The target was a DUF1801 domain-containing protein.

Target sequence: MPHRPPPPAPPGGAGGGGRSLDALVERSVAGVRKAVRWNSPFYGVEGRGWFLSFHCFTKYVKVTFLNGASLRPVPPVASKHEMVRYFHIHEGDEIDEELWVSWLEQAAGLPGEKLF

Starting nanobody, numbered sequentially along the chain: QVQLVESGGGSVQAGGSLRLSCAASGNTSSVIVFGWFRQAPGKEREGVAALNLGDGNTYYADSVKGRFTVSLDNAKNTVYLQMNSLKPEDTALYYCAAINDEIDIAAGLIFGWGYWGQGTQVTVSA

The two are predicted to dock like this:
Amino acid sequence: MPHRPPPPAPPGGAGGGGRSLDALVERSVAGVRKAVRWNSPFYGVEGRGWFLSFHCFTKYVKVTFLNGASLRPVPPVASKHEMVRYFHIHEGDEIDEELWVSWLEQAAGLPGEKLF
Amino acid sequence: QVQLVESGGGSVQAGGSLRLSCAASGNTSSVIVFGWFRQAPGKEREGVAALNLGDGNTYYADSVKGRFTVSLDNAKNTVYLQMNSLKPEDTALYYCAAINDEIDIAAGLIFGWGYWGQGTQVTVSA
């Protein structure tokens, strides 16, 4: 089984309890692997590499879809890196769980990336 | 452009120490992370240690925590990897690498390793 470090601080703007982003990833992707780099959790699939990360800022959580340009619908926030897309979660945002489950399943099914 | 040149590799017996150096030149003010990677014969290249220049935070692979230390000498633009308590499984070609993408560390750790040295061999005998 892959190592499963605890996430760093909880995401800002995400609700408490079982609806945190970490919990959503775990229930959406079977066999998910987790790592932490500089307070950013990374999520991957054993044998395929890494597909998602997030970082908690004071006012929002920045979610990084590492191969986000291949997702449908494409996540809304562009990056300098042509394959990368972001989503910003602010406090009080309502999370469209059907959309997020779809995104996470798509992302986990793509070839992942090697993490440092 | 950034050029990276490693030195300090060699042969050592298990339990010994080595210090690798990575001299950086060129447009070094744009660098945001220095890292060390290694590749043993027949294995994939793996990250060993990294130093975030913005906040000084470090990262170490589990296999080297407590034994290896990454550091920077700003005056010399030189990154070091101090390797203590070396084991035969540390035998590898060691590379210095750098990220100069300042916008997003997460994407940078994946896609942003744009500059690489030629490598320096470390051999640890039993």

The structures and binding effects described here were all predicted by computation, and none was measured.

The first step, G35R, replaced a glycine in the binder's CDR1 that had no consistent contact with the target. Once it was introduced, the predicted interaction weakened, and Gly35 was retained. The variant could not be placed reliably on the target, possibly because this position had little room for arginine.

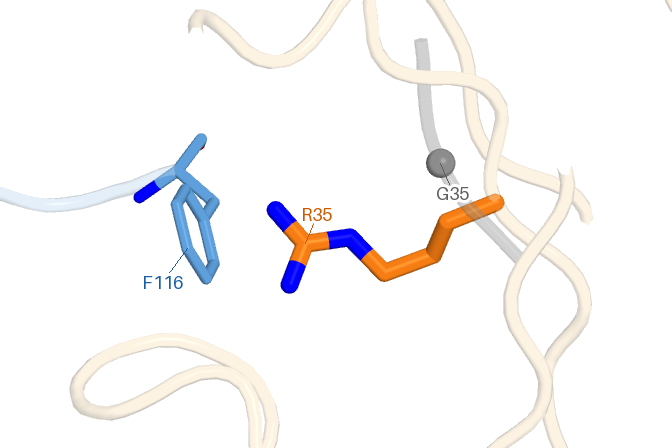
G35R near target Phe116, with the old residue in gray, the new side chain in orange and the target in blue. These views use one predicted model apiece and draw its polar contacts as dashes; the text follows the consensus of the predictions, so the two can differ.

In CDR2, Y59N removed a tyrosine that hydrogen-bonded to target Arg37 and lay against Arg37, Trp38 and Phe116. The resulting nanobody was predicted to bind more loosely than the starting design and was set aside. No clear binding geometry emerged; asparagine may have been too short to reach the tyrosine's partners.

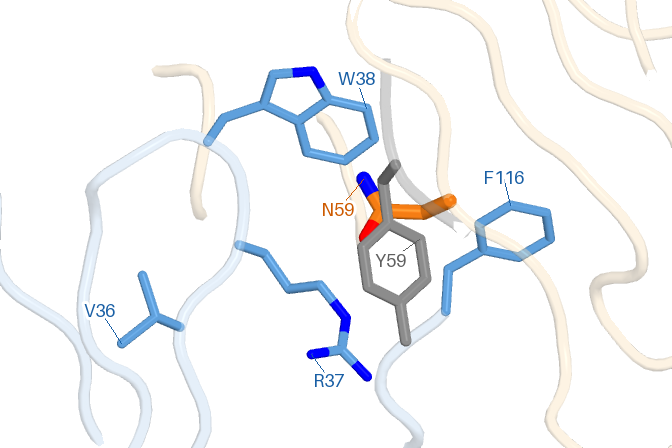
Y59N beside target Arg37, Trp38 and Phe116.

E102Y/A107I altered CDR3, where Glu102 had no regular partner and Ala107 touched target Val84. The change increased the binder's predicted affinity, making this the best design so far. Ile107 kept Val84 and added target His81, while Tyr102 formed no lasting contact. Binder Val33 lost target Trp38, and binder Phe111 lost target Leu66. Fuller packing by isoleucine was a plausible cause of the gain, but the substitutions were not tested separately.

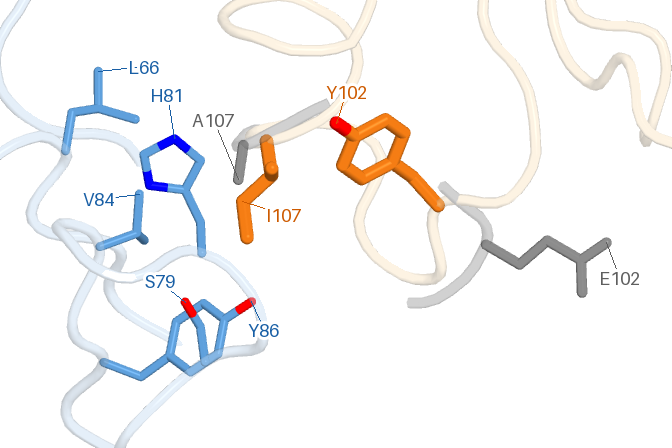
E102Y/A107I with target residues including His81 and Val84.

F111I exchanged a CDR3 ring that rested on target His81, Val84 and Glu113 for a branched aliphatic group. Once it was made, the modelled interaction weakened greatly, so Phe111 stayed. No dependable complex was obtained, suggesting that hydrophobicity alone could not replace the broad, flat ring.

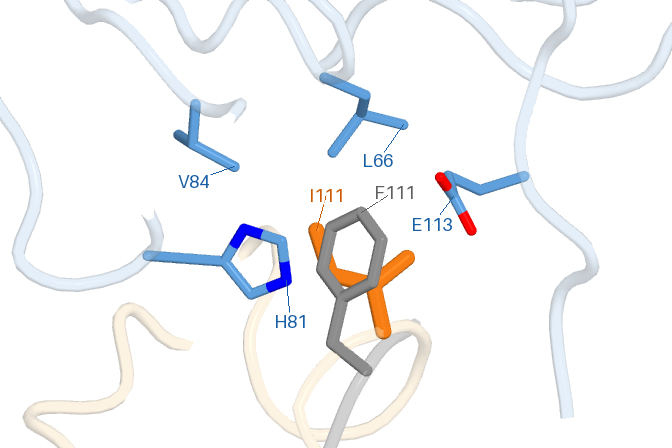
F111I among target Leu66, His81, Val84 and Glu113.

It was D104F that was evaluated next, at a CDR3 aspartate that formed a salt bridge with target Lys62 and both touched and hydrogen-bonded to Tyr86. Predicted binding was far looser, and the substitution was dropped. The binder's placement became uncertain, probably because phenylalanine could supply neither the charge nor the hydrogen bond.

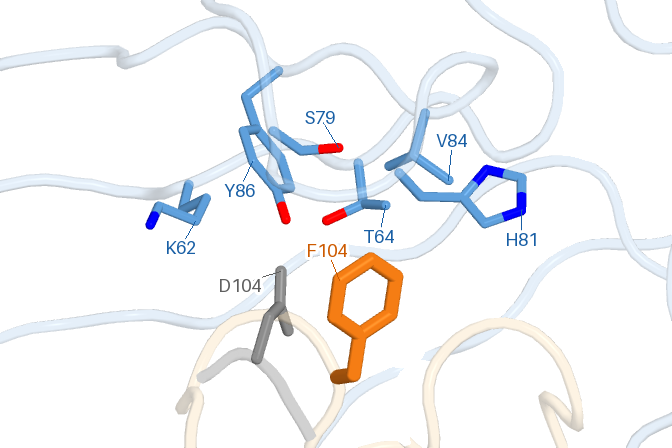
D104F with target Lys62, Tyr86 and their neighbours.

I103D/F111I changed binder Ile103, which leaned on target Lys80, together with the ring contacting target His81, Val84 and Glu113. The pair sharply decreased computed affinity and was discarded. No trustworthy structure was available to show whether aspartate could pair with Lys80, and F111I alone could have accounted for the loss.

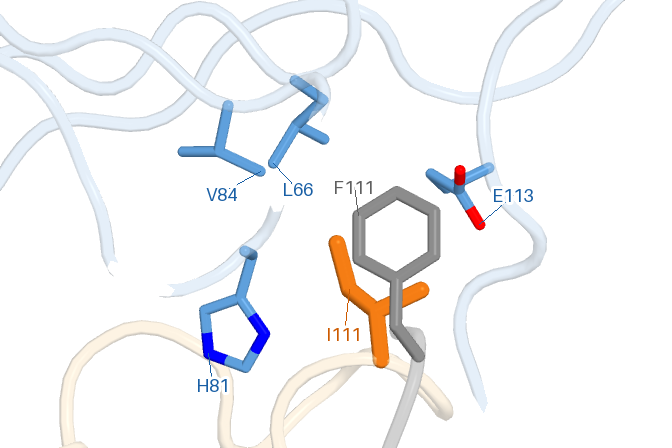
The F111I substitution of I103D/F111I, near target His81, Val84 and Glu113.

Y59Q returned to the tyrosine that hydrogen-bonded to target Arg37 and also met Trp38 and Phe116. With glutamine in place, the predicted interaction persisted about unaltered, and the best design so far kept Tyr59. Gln59 packed against all three residues without the hydrogen bond, while binder Asn57 lost touch with Trp38. Since glutamine is one methylene longer than asparagine, reach seemed to matter more here than the ring or its hydroxyl.

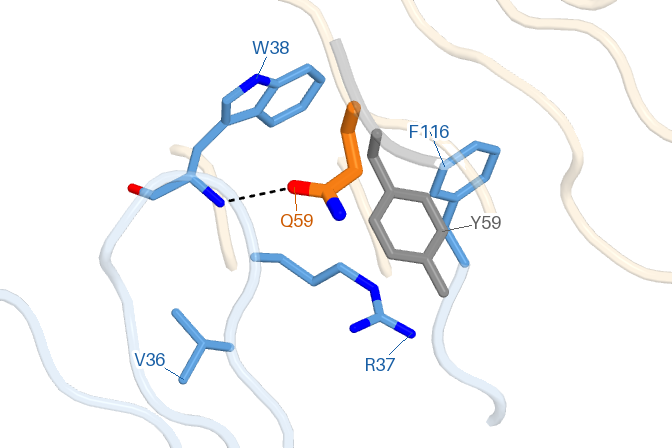
Y59Q beside target Arg37, Trp38 and Phe116.

The next step evaluated I105N, at a CDR3 isoleucine lying against target Trp38. The result was a tighter predicted binder, which became the best design so far. Asn105 traded that packing for a hydrogen bond to target Ser40; binder Val33 regained Trp38, and binder Ile107 lost target His81. A small amide apparently suited the neighbouring serine hydroxyl better than a hydrocarbon did.

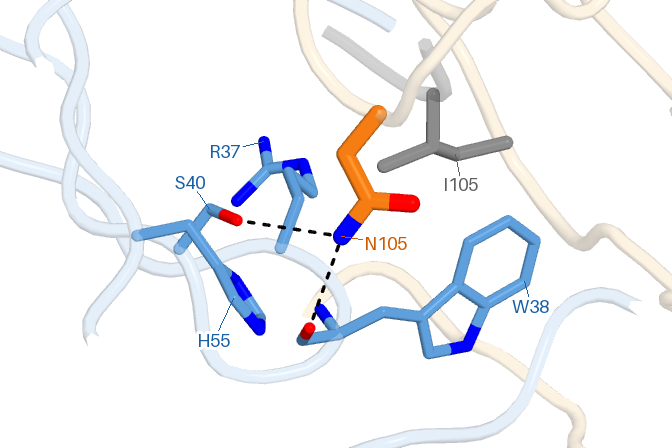
I105N with target Arg37, Trp38, Ser40 and His55.

On this new background, F111I again removed the ring facing target His81, Val84 and Glu113. The change greatly lowered expected affinity and was not kept. The binder had no well-defined position, implying that Asn105 had not relieved its dependence on the phenylalanine.

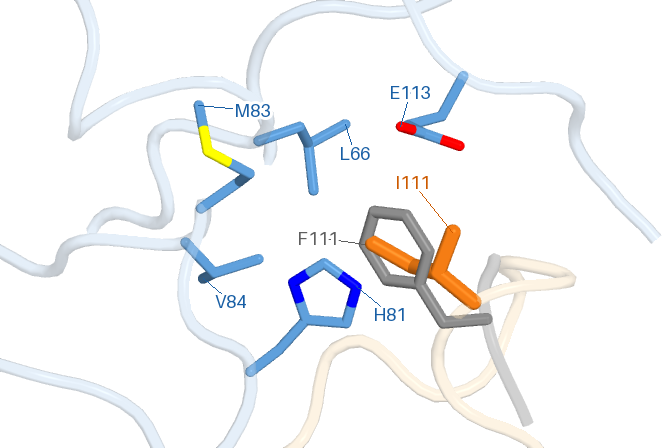
F111I with target residues including His81, Met83, Val84 and Glu113.

T58P/F111W replaced CDR2 Thr58, whose backbone hydrogen-bonded to target Trp38, and enlarged the ring against target His81, Val84 and Glu113. Once both were introduced, the predicted interaction became much weaker, and neither was retained. The complex could not be modelled with confidence. Proline lacks an amide hydrogen and constrains the backbone, while tryptophan may have been too bulky, so either could have been responsible.

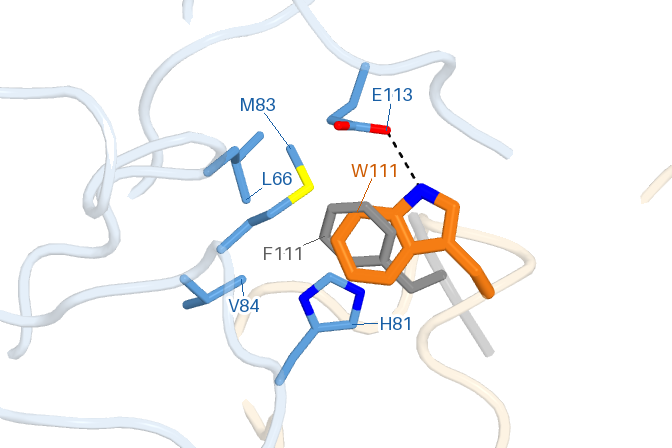
The F111W substitution of T58P/F111W, near target His81, Val84 and Glu113.

It was N52F/Y59D that followed, in CDR2, where Asn52 touched target Trp38 and Tyr59 spanned target Arg37, Trp38 and Phe116. This binder was computed to be far looser and was rejected. Phe52 still met Trp38, and Asp59 formed a salt bridge with Arg37 but lost the tyrosine's packing. The binder shifted: its Ala50, Asn57 and Thr58 parted from Trp38, and its Leu109 reached target Phe42. A charge pair seemingly could not offset the lost contacts, although neither substitution was isolated.

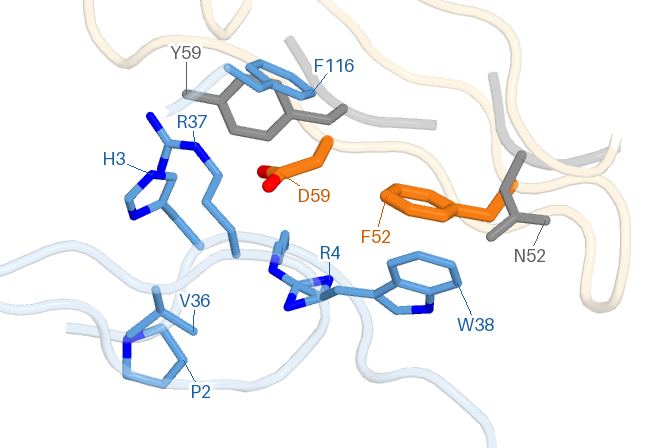
N52F/Y59D with target residues including Arg37, Trp38 and Phe116.

N52R changed only the asparagine beside target Trp38. Within the binder, this substitution increased predicted affinity and was carried forward. Arg52 likewise rested on Trp38, and the unchanged contacts did not explain the gain. Arginine can interact favorably with the face of a tryptophan, but that remained conjecture here.

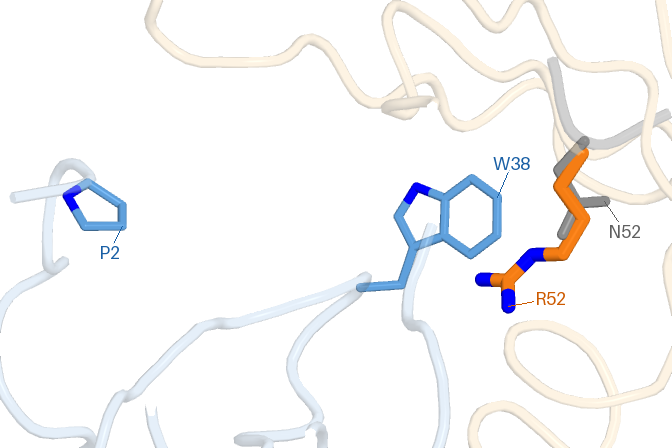
N52R with target Pro2 and Trp38.

I110E/F111I altered two CDR3 neighbours: Ile110, which contacted target Phe42, Leu66, Glu113 and Leu115, and Phe111, which contacted target His81, Val84 and Glu113. With both introduced, the modelled interaction weakened severely, and the pair was discarded. No reliable arrangement was found. A carboxylate would probably be ill suited to a largely nonpolar patch beside Glu113, but F111I obscured its contribution.

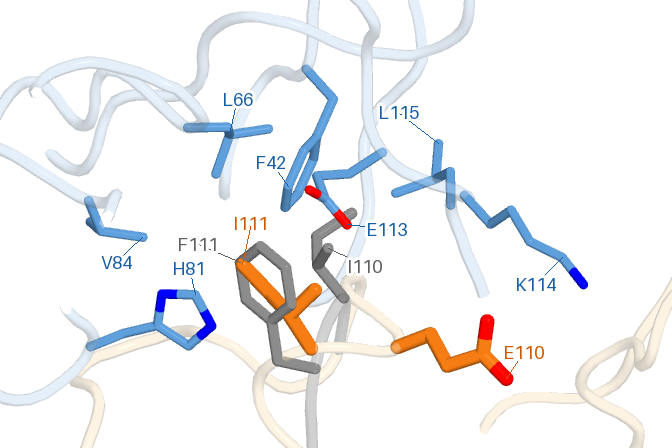
I110E/F111I with target residues including Phe42, Leu66, Glu113 and Leu115.

W113Y was evaluated at a CDR3 tryptophan that packed against target Phe116. The variant was predicted to bind far more loosely, so Trp113 remained. Tyr113 held no persistent contact, and although binder Leu109 gained target Phe42, binder Ala50 lost Phe116 and binder Thr58 lost its backbone hydrogen bond to target Trp38. The larger indole was probably needed to reach Phe116 and hold it against the binder.

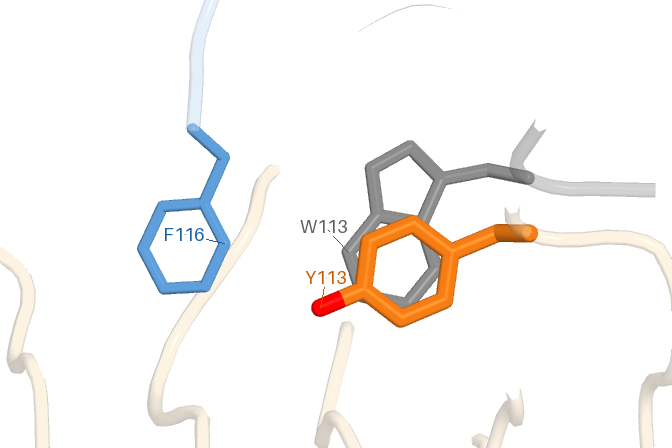
W113Y beside target Phe116.

N57Q/L109F enlarged CDR2 Asn57, which touched target Trp38, and CDR3 Leu109, which touched target Arg37 and Trp38. The change decreased expected affinity and was not adopted. Both new residues kept those partners, and Phe109 added target Phe116, so the contacts offered no clear explanation. Crowding at either position was possible.

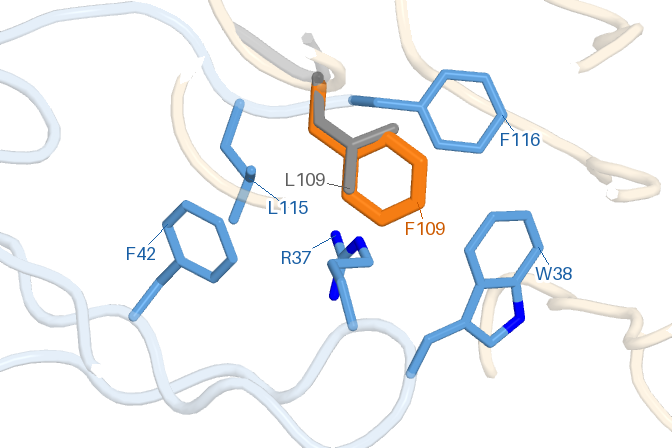
The L109F substitution of N57Q/L109F, near target Arg37, Trp38 and Phe116.

A106L/F111I replaced a CDR3 alanine seated on target Phe42 and Thr64, along with the ring on target His81, Val84 and Glu113. Once the pair was introduced, the computed interaction weakened greatly, and both were dropped. Leu106 met target Ser40 and His55 instead, Ile111 lost Val84, and binder Ile107 gained Thr64. Binder Asn105 lost the hydrogen bonds it had by then formed to Ser40 and the backbone of target Arg37 and Trp38. Leucine may have displaced it, although F111I was damaging even alone.

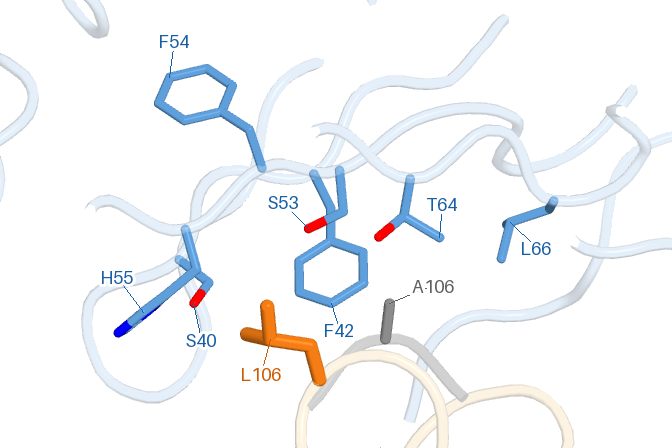
The A106L substitution of A106L/F111I, near target Ser40, Phe42, His55 and Thr64.

F111A cut the side chain contacting target His81, Val84 and Glu113 down to a methyl group. The result was a far looser predicted binder, and Phe111 was kept. No convincing bound structure emerged, consistent with a need for the ring's full surface.

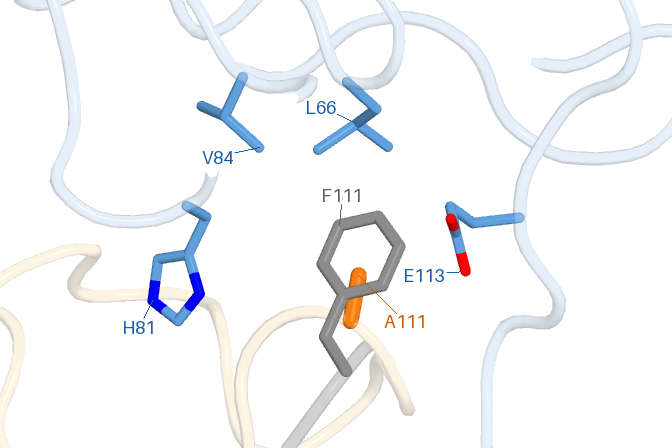
F111A among target Leu66, His81, Val84 and Glu113.

The best design overall carried N52R/E102Y/I105N/A107I. It was predicted to bind far better than the starting nanobody, with moderate confidence in its modelled interface.

Final sequence: QVQLVESGGGSVQAGGSLRLSCAASGNTSSVIVFGWFRQAPGKEREGVAALRLGDGNTYYADSVKGRFTVSLDNAKNTVYLQMNSLKPEDTALYYCAAINDYIDNAIGLIFGWGYWGQGTQVTVSA

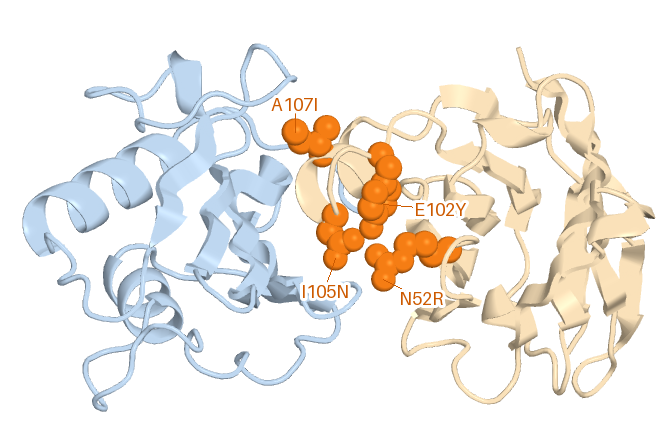
The final complex, with the target in pale blue, the binder in pale orange and the side chains that differ from the start as orange spheres.

Taken together, the predictions favored a binder that surrounded target Trp38 and Phe116. Binder Val33, Ala50, Arg52, Asn57, Tyr59 and Leu109 packed around Trp38, supported by the backbone hydrogen bond of Thr58, while binder Phe37, Ala50, Tyr59 and Trp113 met Phe116. Arginine was preferred to asparagine at position 52, and tryptophan to tyrosine at 113. Position 59 appeared to need the reach of tyrosine or glutamine.

Along CDR3, the predictions favored phenylalanine at 111, aspartate at 104 facing target Lys62 and Tyr86, and a hydrogen-bonding asparagine at 105 facing target Ser40. A small residue at 106 and isoleucines at 107 and 110 also seemed suitable, though that evidence came from paired substitutions. The salt bridge between framework Glu44 and target Lys114 was present in both the starting and final designs but was never tested. The changes to avoid, on these predictions, were shrinking the aromatic residues at 111 and 113, replacing the charge at 104 with a hydrophobic ring, placing a short polar residue at 59, and introducing arginine at 35.